Designing a minibinder for a Chryseobacterium lipocalin-like protein

An arginine keeps unusual company in this lipocalin-like domain-containing protein from Chryseobacterium. It sits on a strand beside a cluster of aromatic side chains, offering a binder hydrogen bonds right next to a largely hydrophobic pocket. All the structures and binding outcomes described here were computed, and none was checked by experiment.

Target sequence: MKKIFLSLALVSMAACGSDSETLDIIDPNEASIIGKWYIEKAEVYRSGSQQTQTSFSSECEKKRTHEFKTTNMTSITFAPEGNNCVQTDVVTRNYTFDKANMKFWYEEEQDYPYFITQLTQSNMVMEDRTQDVDGDGTKDIIRRFFNKTH

Starting minibinder, 91 residues: SRRFRRRLQDPAFRRWLRRLARKFEAELRLKKNPGSVEVVKGRRLLRRFRRLIRRNDENVGQDEDVEDNVELADEDEDAVNQINYILIMSF

That arginine, the target's R144, began with hydrogen bonds to the binder's backbone at L87 and S90, while the binder's terminal F91 lay among the aromatics. The binder's second helix ran past target residues V44, Y114 and R93, and the following loop and third helix met the target's R64, T88 and D89. Each trial mutated the working design, meaning the best sequence found up to that point.

Trial 1 made I88W, and predicted affinity fell sharply. The isoleucine, in the fourth helix, had nestled against the target's I39, K41, A42 and S57. With tryptophan there, the binder could not be placed reliably. The indole was probably too bulky for the space, and I88 stayed.

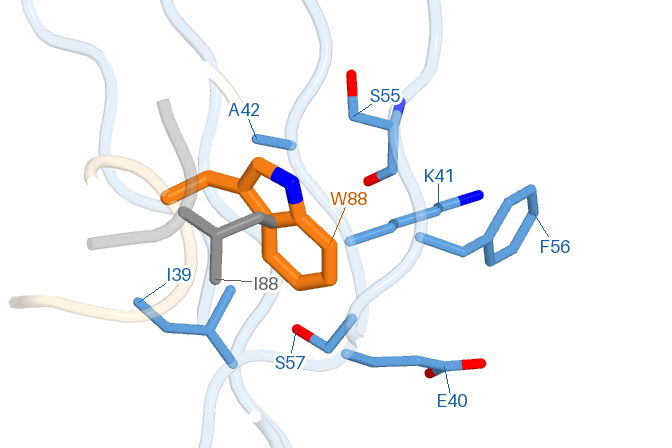
I88W laid onto the earlier pose near target I39, K41, A42 and S57, with the old side chain gray, the new one orange and target residues blue. Here and below, any dashes link polar atoms that lie close in one sampled model; the text goes by what most predictions agree on, which may be fewer bonds.

Trial 2 introduced K41R in the binder's third helix, and the modelled interaction got stronger. Lysine had only grazed the target's P80, whereas arginine hydrogen-bonded to its backbone. Elsewhere, the binder's R7 no longer sat close to the like-charged target R46. Either change may have helped, so the new bond was not necessarily the cause. K41R entered the working design.

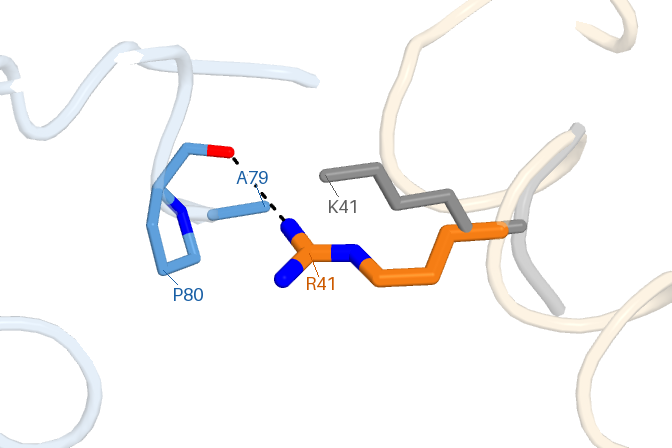
K41R beside target A79 and P80.

With Q62E in trial 3, computed binding was essentially unchanged. Neither glutamine nor glutamate at this loop position made lasting contact with the target, so the added charge presumably had little to act on. Q62 was retained.

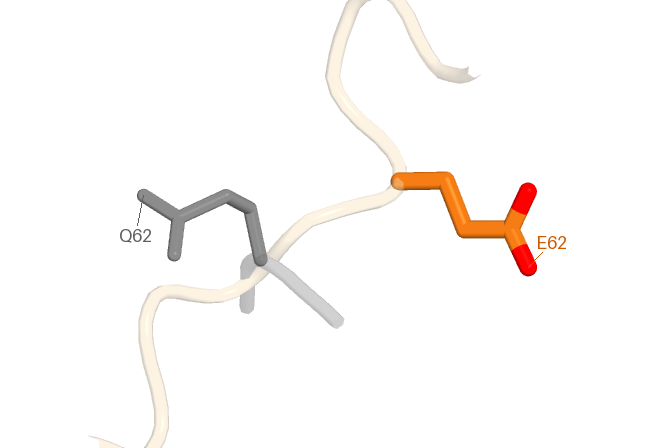
Q62E, with the old binder laid onto the new pose and no target residue near enough to draw.

Trial 4 tested F91M, and computed binding went down steeply. The phenylalanine had rested against the target's H66, F68, F104, Y106, Y114, M126 and F146. Methionine reached much of this pocket and added a backbone hydrogen bond to Y106, but it lost H66 and F68, and the binder shifted. A flexible chain seems a poor substitute for a flat ring among so many aromatics. F91 stayed.

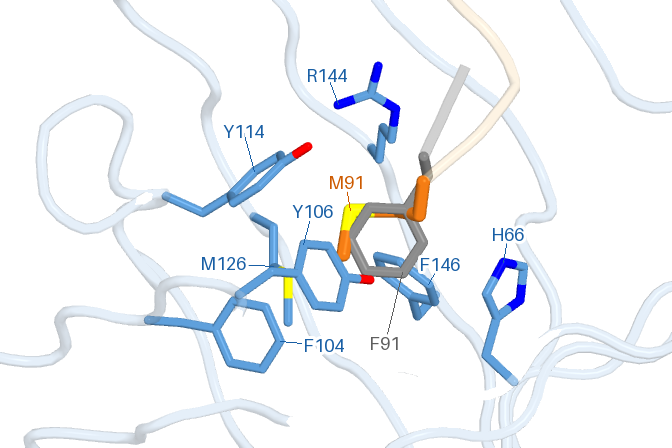
F91M among target H66, F104, Y106, Y114, M126, R144 and F146.

In trial 5, V37H made the modelled interaction much weaker. This third-helix valine had lightly brushed the target's A79, P80, V86 and T88, while histidine only skimmed E81. Nearby, the binder's N33 and S36 lost their holds on target D89 and T88. The larger, more polar ring may have unsettled the adjoining loop, and it was discarded.

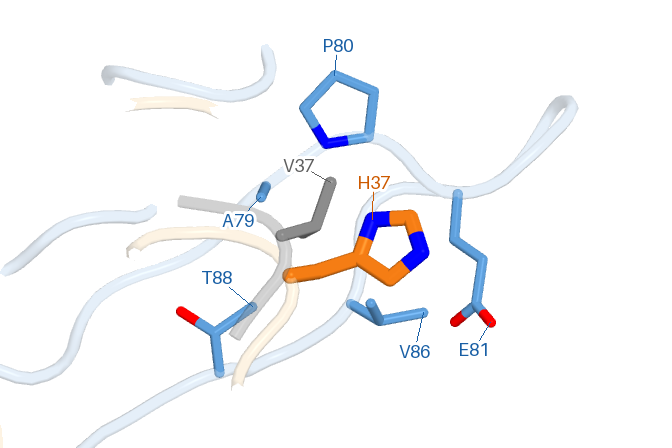
V37H near target A79, P80, E81, V86 and T88.

Trial 6 combined R7M+K23R+E64P, and predicted affinity rose. In the second helix, R23 kept the lysine's salt bridge to target D128 and added a hydrogen bond to T130. In the first helix, M7 lay at the fringe of target R46 and Q51, where shedding a positive charge could be useful. P64 made no steady contact, though proline may have stiffened its loop. The credit could not be divided, and all three were carried forward.

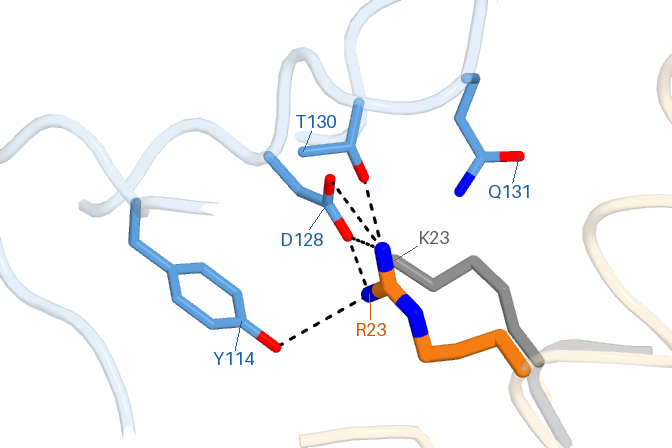
K23R with target Y114, D128, T130 and Q131.

N33L+R41K, in trial 7, sent computed binding far down. The backbone of loop residue N33 had hydrogen-bonded to target D89, but leucine made only glancing contact with R64 and T77. Lysine at binder position 41 gave up the bond to target P80, and the pose moved. Asparagine adopts turn shapes that leucine tolerates poorly, which might explain how a side-chain swap cost a backbone bond. Neither mutation was kept.

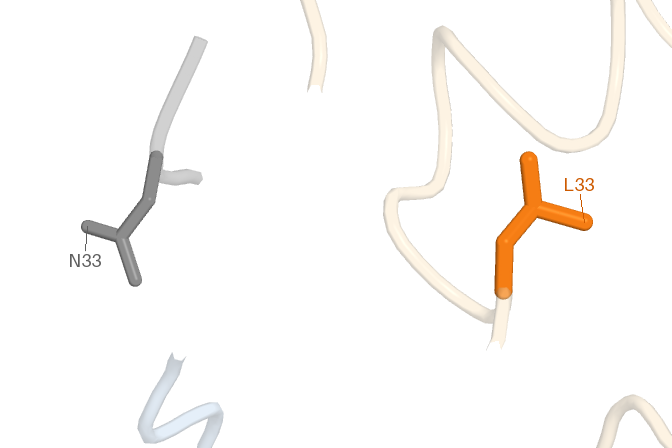
N33L, with the old binder laid onto the new pose and no target residue within drawing range.

Trial 8 changed the same positions with N33Y+R41L, and predicted affinity again fell a long way. Tyrosine leaned on target D89 without the backbone bond, leucine found no stable partner, and the binder shifted. Contact from a large ring apparently could not replace the lost polar interactions, although neither mutation was tested alone. The pair was dropped.

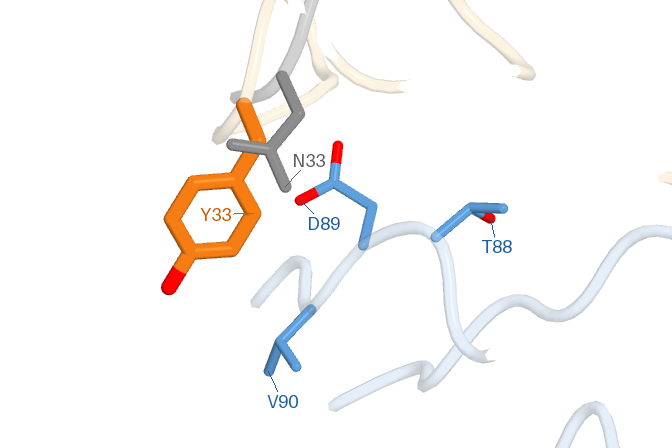
N33Y beside target T88, D89 and V90.

The mutations in trial 9 were W16V+L30A, and the modelled interaction became far weaker. Both shortened side chains on the second helix. W16 had covered the target's V44, R46 and D140, whereas valine met only G135 in a shifted pose. L30 had lain against target R93, which alanine no longer held. Losing so much nonpolar surface was the likely cost, and the working design stood.

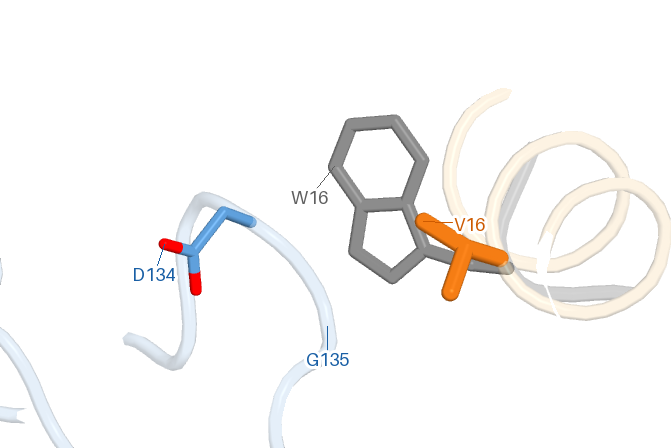
W16V near target D134 and G135, with the old binder laid onto the new pose.

Trial 10 made R41N alone, and predicted affinity held about level. Asparagine only brushed target P80, without arginine's hydrogen bond, while the binder's V37 and E38 gained contacts with target E81 and A79. The bond to P80 therefore looked dispensable, perhaps because the neighbours compensated. With no clear gain, R41 remained.

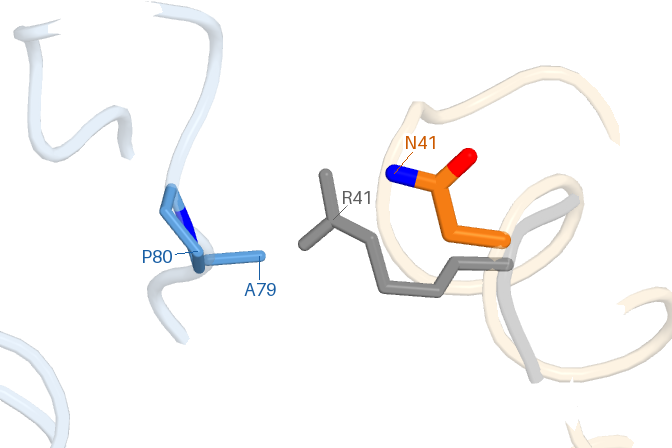
R41N next to target A79 and P80.

Trial 11 paired Y85R+L87G in the fourth helix, and computed binding dropped heavily. R85 replaced tyrosine's contact with target E61 by a salt bridge and also bonded to the backbone of F56. G87 kept the backbone bond to target R144 but lost leucine's packing against V44 and I142. That loss, along with glycine's tendency to loosen helices, may have outweighed the new polar contacts. Both were set aside.

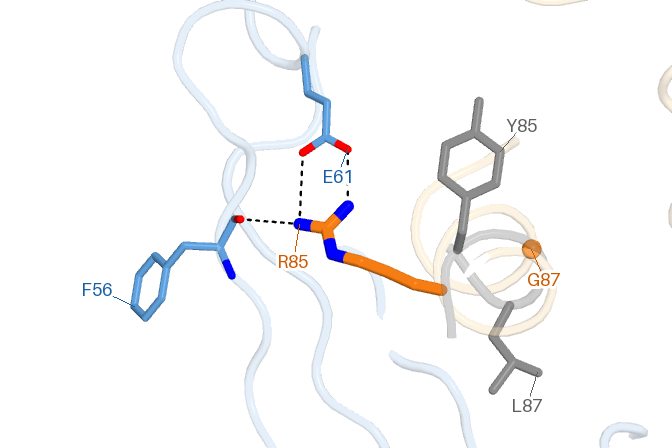
Y85R+L87G with target F56 and E61, the old binder laid onto the new pose.

In trial 12, S36A weakened the modelled interaction greatly. The loop serine had sat against target T88, and alanine made no lasting contact. The binder also moved, drawing its F13 and W16 away from target R46. Only a hydroxyl had been removed, so that group may have helped shape the loop. S36 was kept.

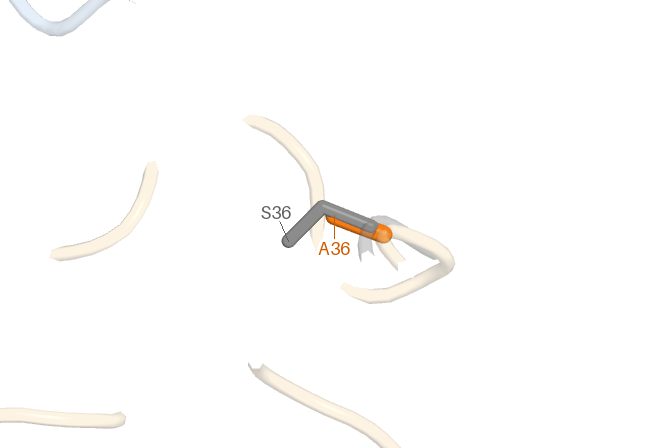
S36A, with the old binder laid onto the new pose and no target residue close enough to show.

Trial 13 brought R19G+R23I, and predicted affinity fell steeply. On the second helix, R19 had touched target V133 and formed a salt bridge with D140, while R23 had engaged D128 and T130. Glycine held nothing, isoleucine just reached target Q131, and the pose changed. Removing both positive charges from this acidic stretch plausibly hurt, as might placing glycine in a helix. Both arginines stayed.

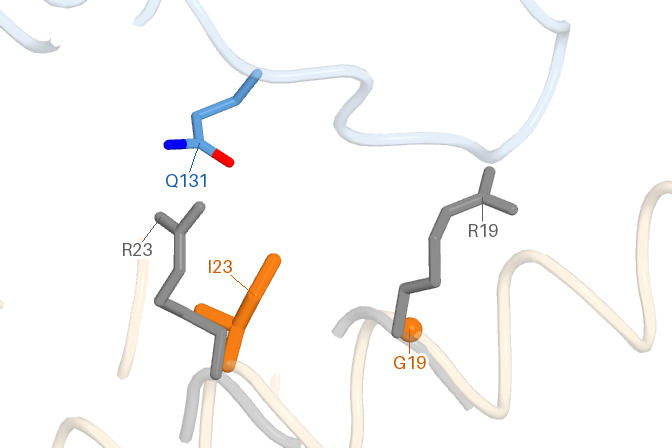
R19G+R23I near target Q131, with the old binder laid onto the new pose.

With E27S+R41Y+L87I in trial 14, computed binding went down by a wide margin. S27, in the second helix, lost the salt bridge to target R93, and Y41 lost the bond to P80. I87 still met target V44 and R144 but no longer reached I142. The binder's K31 and K32 also let go of target D89. No single mutation could be blamed, and none was adopted.

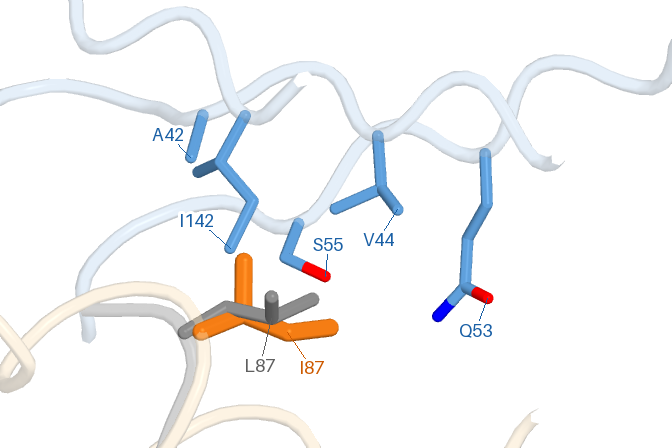
L87I among target A42, V44, Q53, S55 and I142.

Trial 15 tried R19A+K32R, and the modelled interaction got much weaker. In the loop, R32 preserved the backbone bond to target D89 and added a salt bridge to it. A19 lost the bridge to target D140 and only grazed Q131 and V133, while the binder's S36 came away from T88. The new ion pair apparently did not repay those losses, so the working design was unchanged.

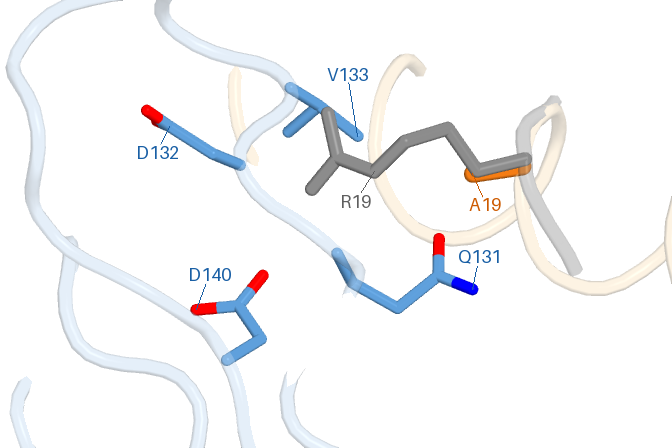
R19A with target Q131, D132, V133 and D140.

Trial 16 made E27Y+D76L, and computed binding went up. Tyrosine gave up the salt bridge to target R93 without finding a steady partner, and position 76, in the fourth helix, had none before or after. These local contacts do not explain the gain. The binder did shift, with its F13 and W16 leaving the target's V44 and R46 patch for the loop from D132 to G135, which may have been a better fit. Both mutations joined the working design.

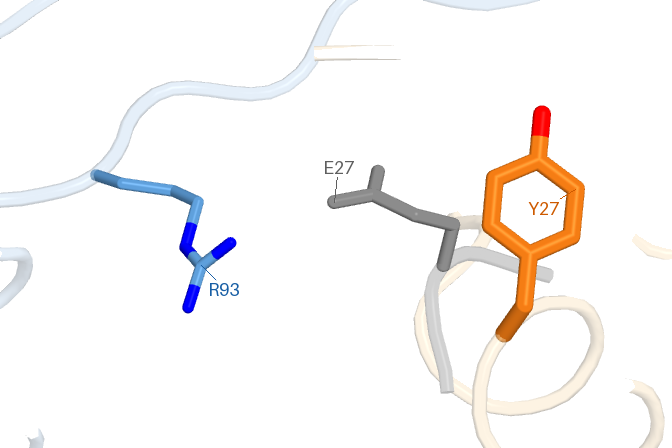
E27Y and target R93.

In trial 17, E38K+R41K lowered predicted affinity. E38, in the third helix, had formed a salt bridge with target R64 and a hydrogen bond with T88. Lysine still touched T88 but put a positive charge beside R64, and the binder's K41 lost the bond to P80. The charge reversal is the likelier culprit, though it was not isolated. Neither mutation was carried forward.

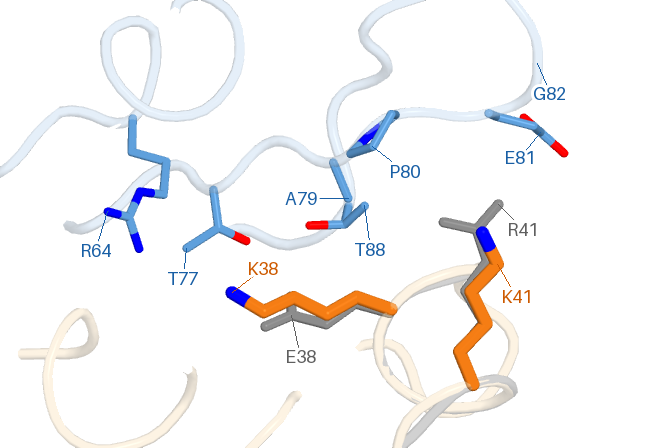
E38K+R41K near target R64, T77, P80 and T88.

The best design overall came from trial 16. It carried R7M+K23R+E27Y+K41R+E64P+D76L, and its predicted affinity was far above that of the start, with a confidently modelled interface.

Final sequence: SRRFRRMLQDPAFRRWLRRLARRFEAYLRLKKNPGSVEVVRGRRLLRRFRRLIRRNDENVGQDPDVEDNVELADELEDAVNQINYILIMSF

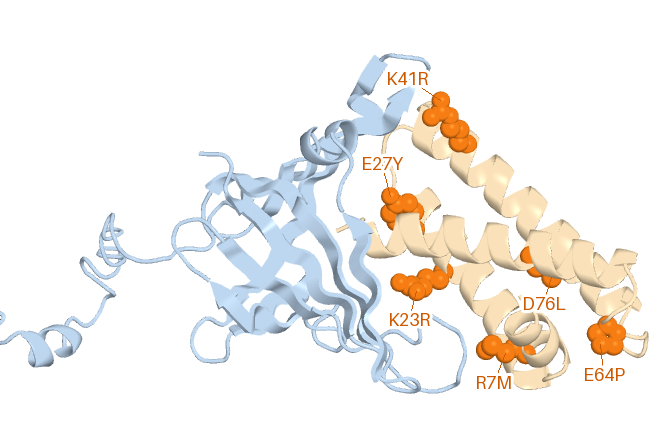
The final complex, with the target pale blue, the binder pale orange and side chains that differ from the start as orange spheres.

The predictions favor a binder that fills the target's aromatic pocket with phenylalanine at position 91 and presents the backbone of positions 87, 88 and 90 to target R144. They prefer a moderately sized aliphatic residue at 88, where isoleucine finished against target V44 and I142. Along the second helix, they favor aromatics at 13 and 16 against the target's D132 to G135 loop, and arginine at 23, which ended up bonded to target Q131. Arginine at 19 also looks worth keeping, although it was only changed alongside other residues and had no steady contact in the final pose.

Around target T88 and D89, the predictions favor preserving the binder's compact N33, S36 and V37, with an acidic residue at 38 facing target R64. Binder position 41 accepted either arginine or asparagine, and the salt bridge from position 27 was not essential. The changes to avoid are extra bulk at 37 or 88, loss of the ring at 91 or the hydroxyl at 36, and probably a positive charge at 38 or shortened side chains at 16 and 87. Computed binding did not reward a new salt bridge when established contacts were lost along with it.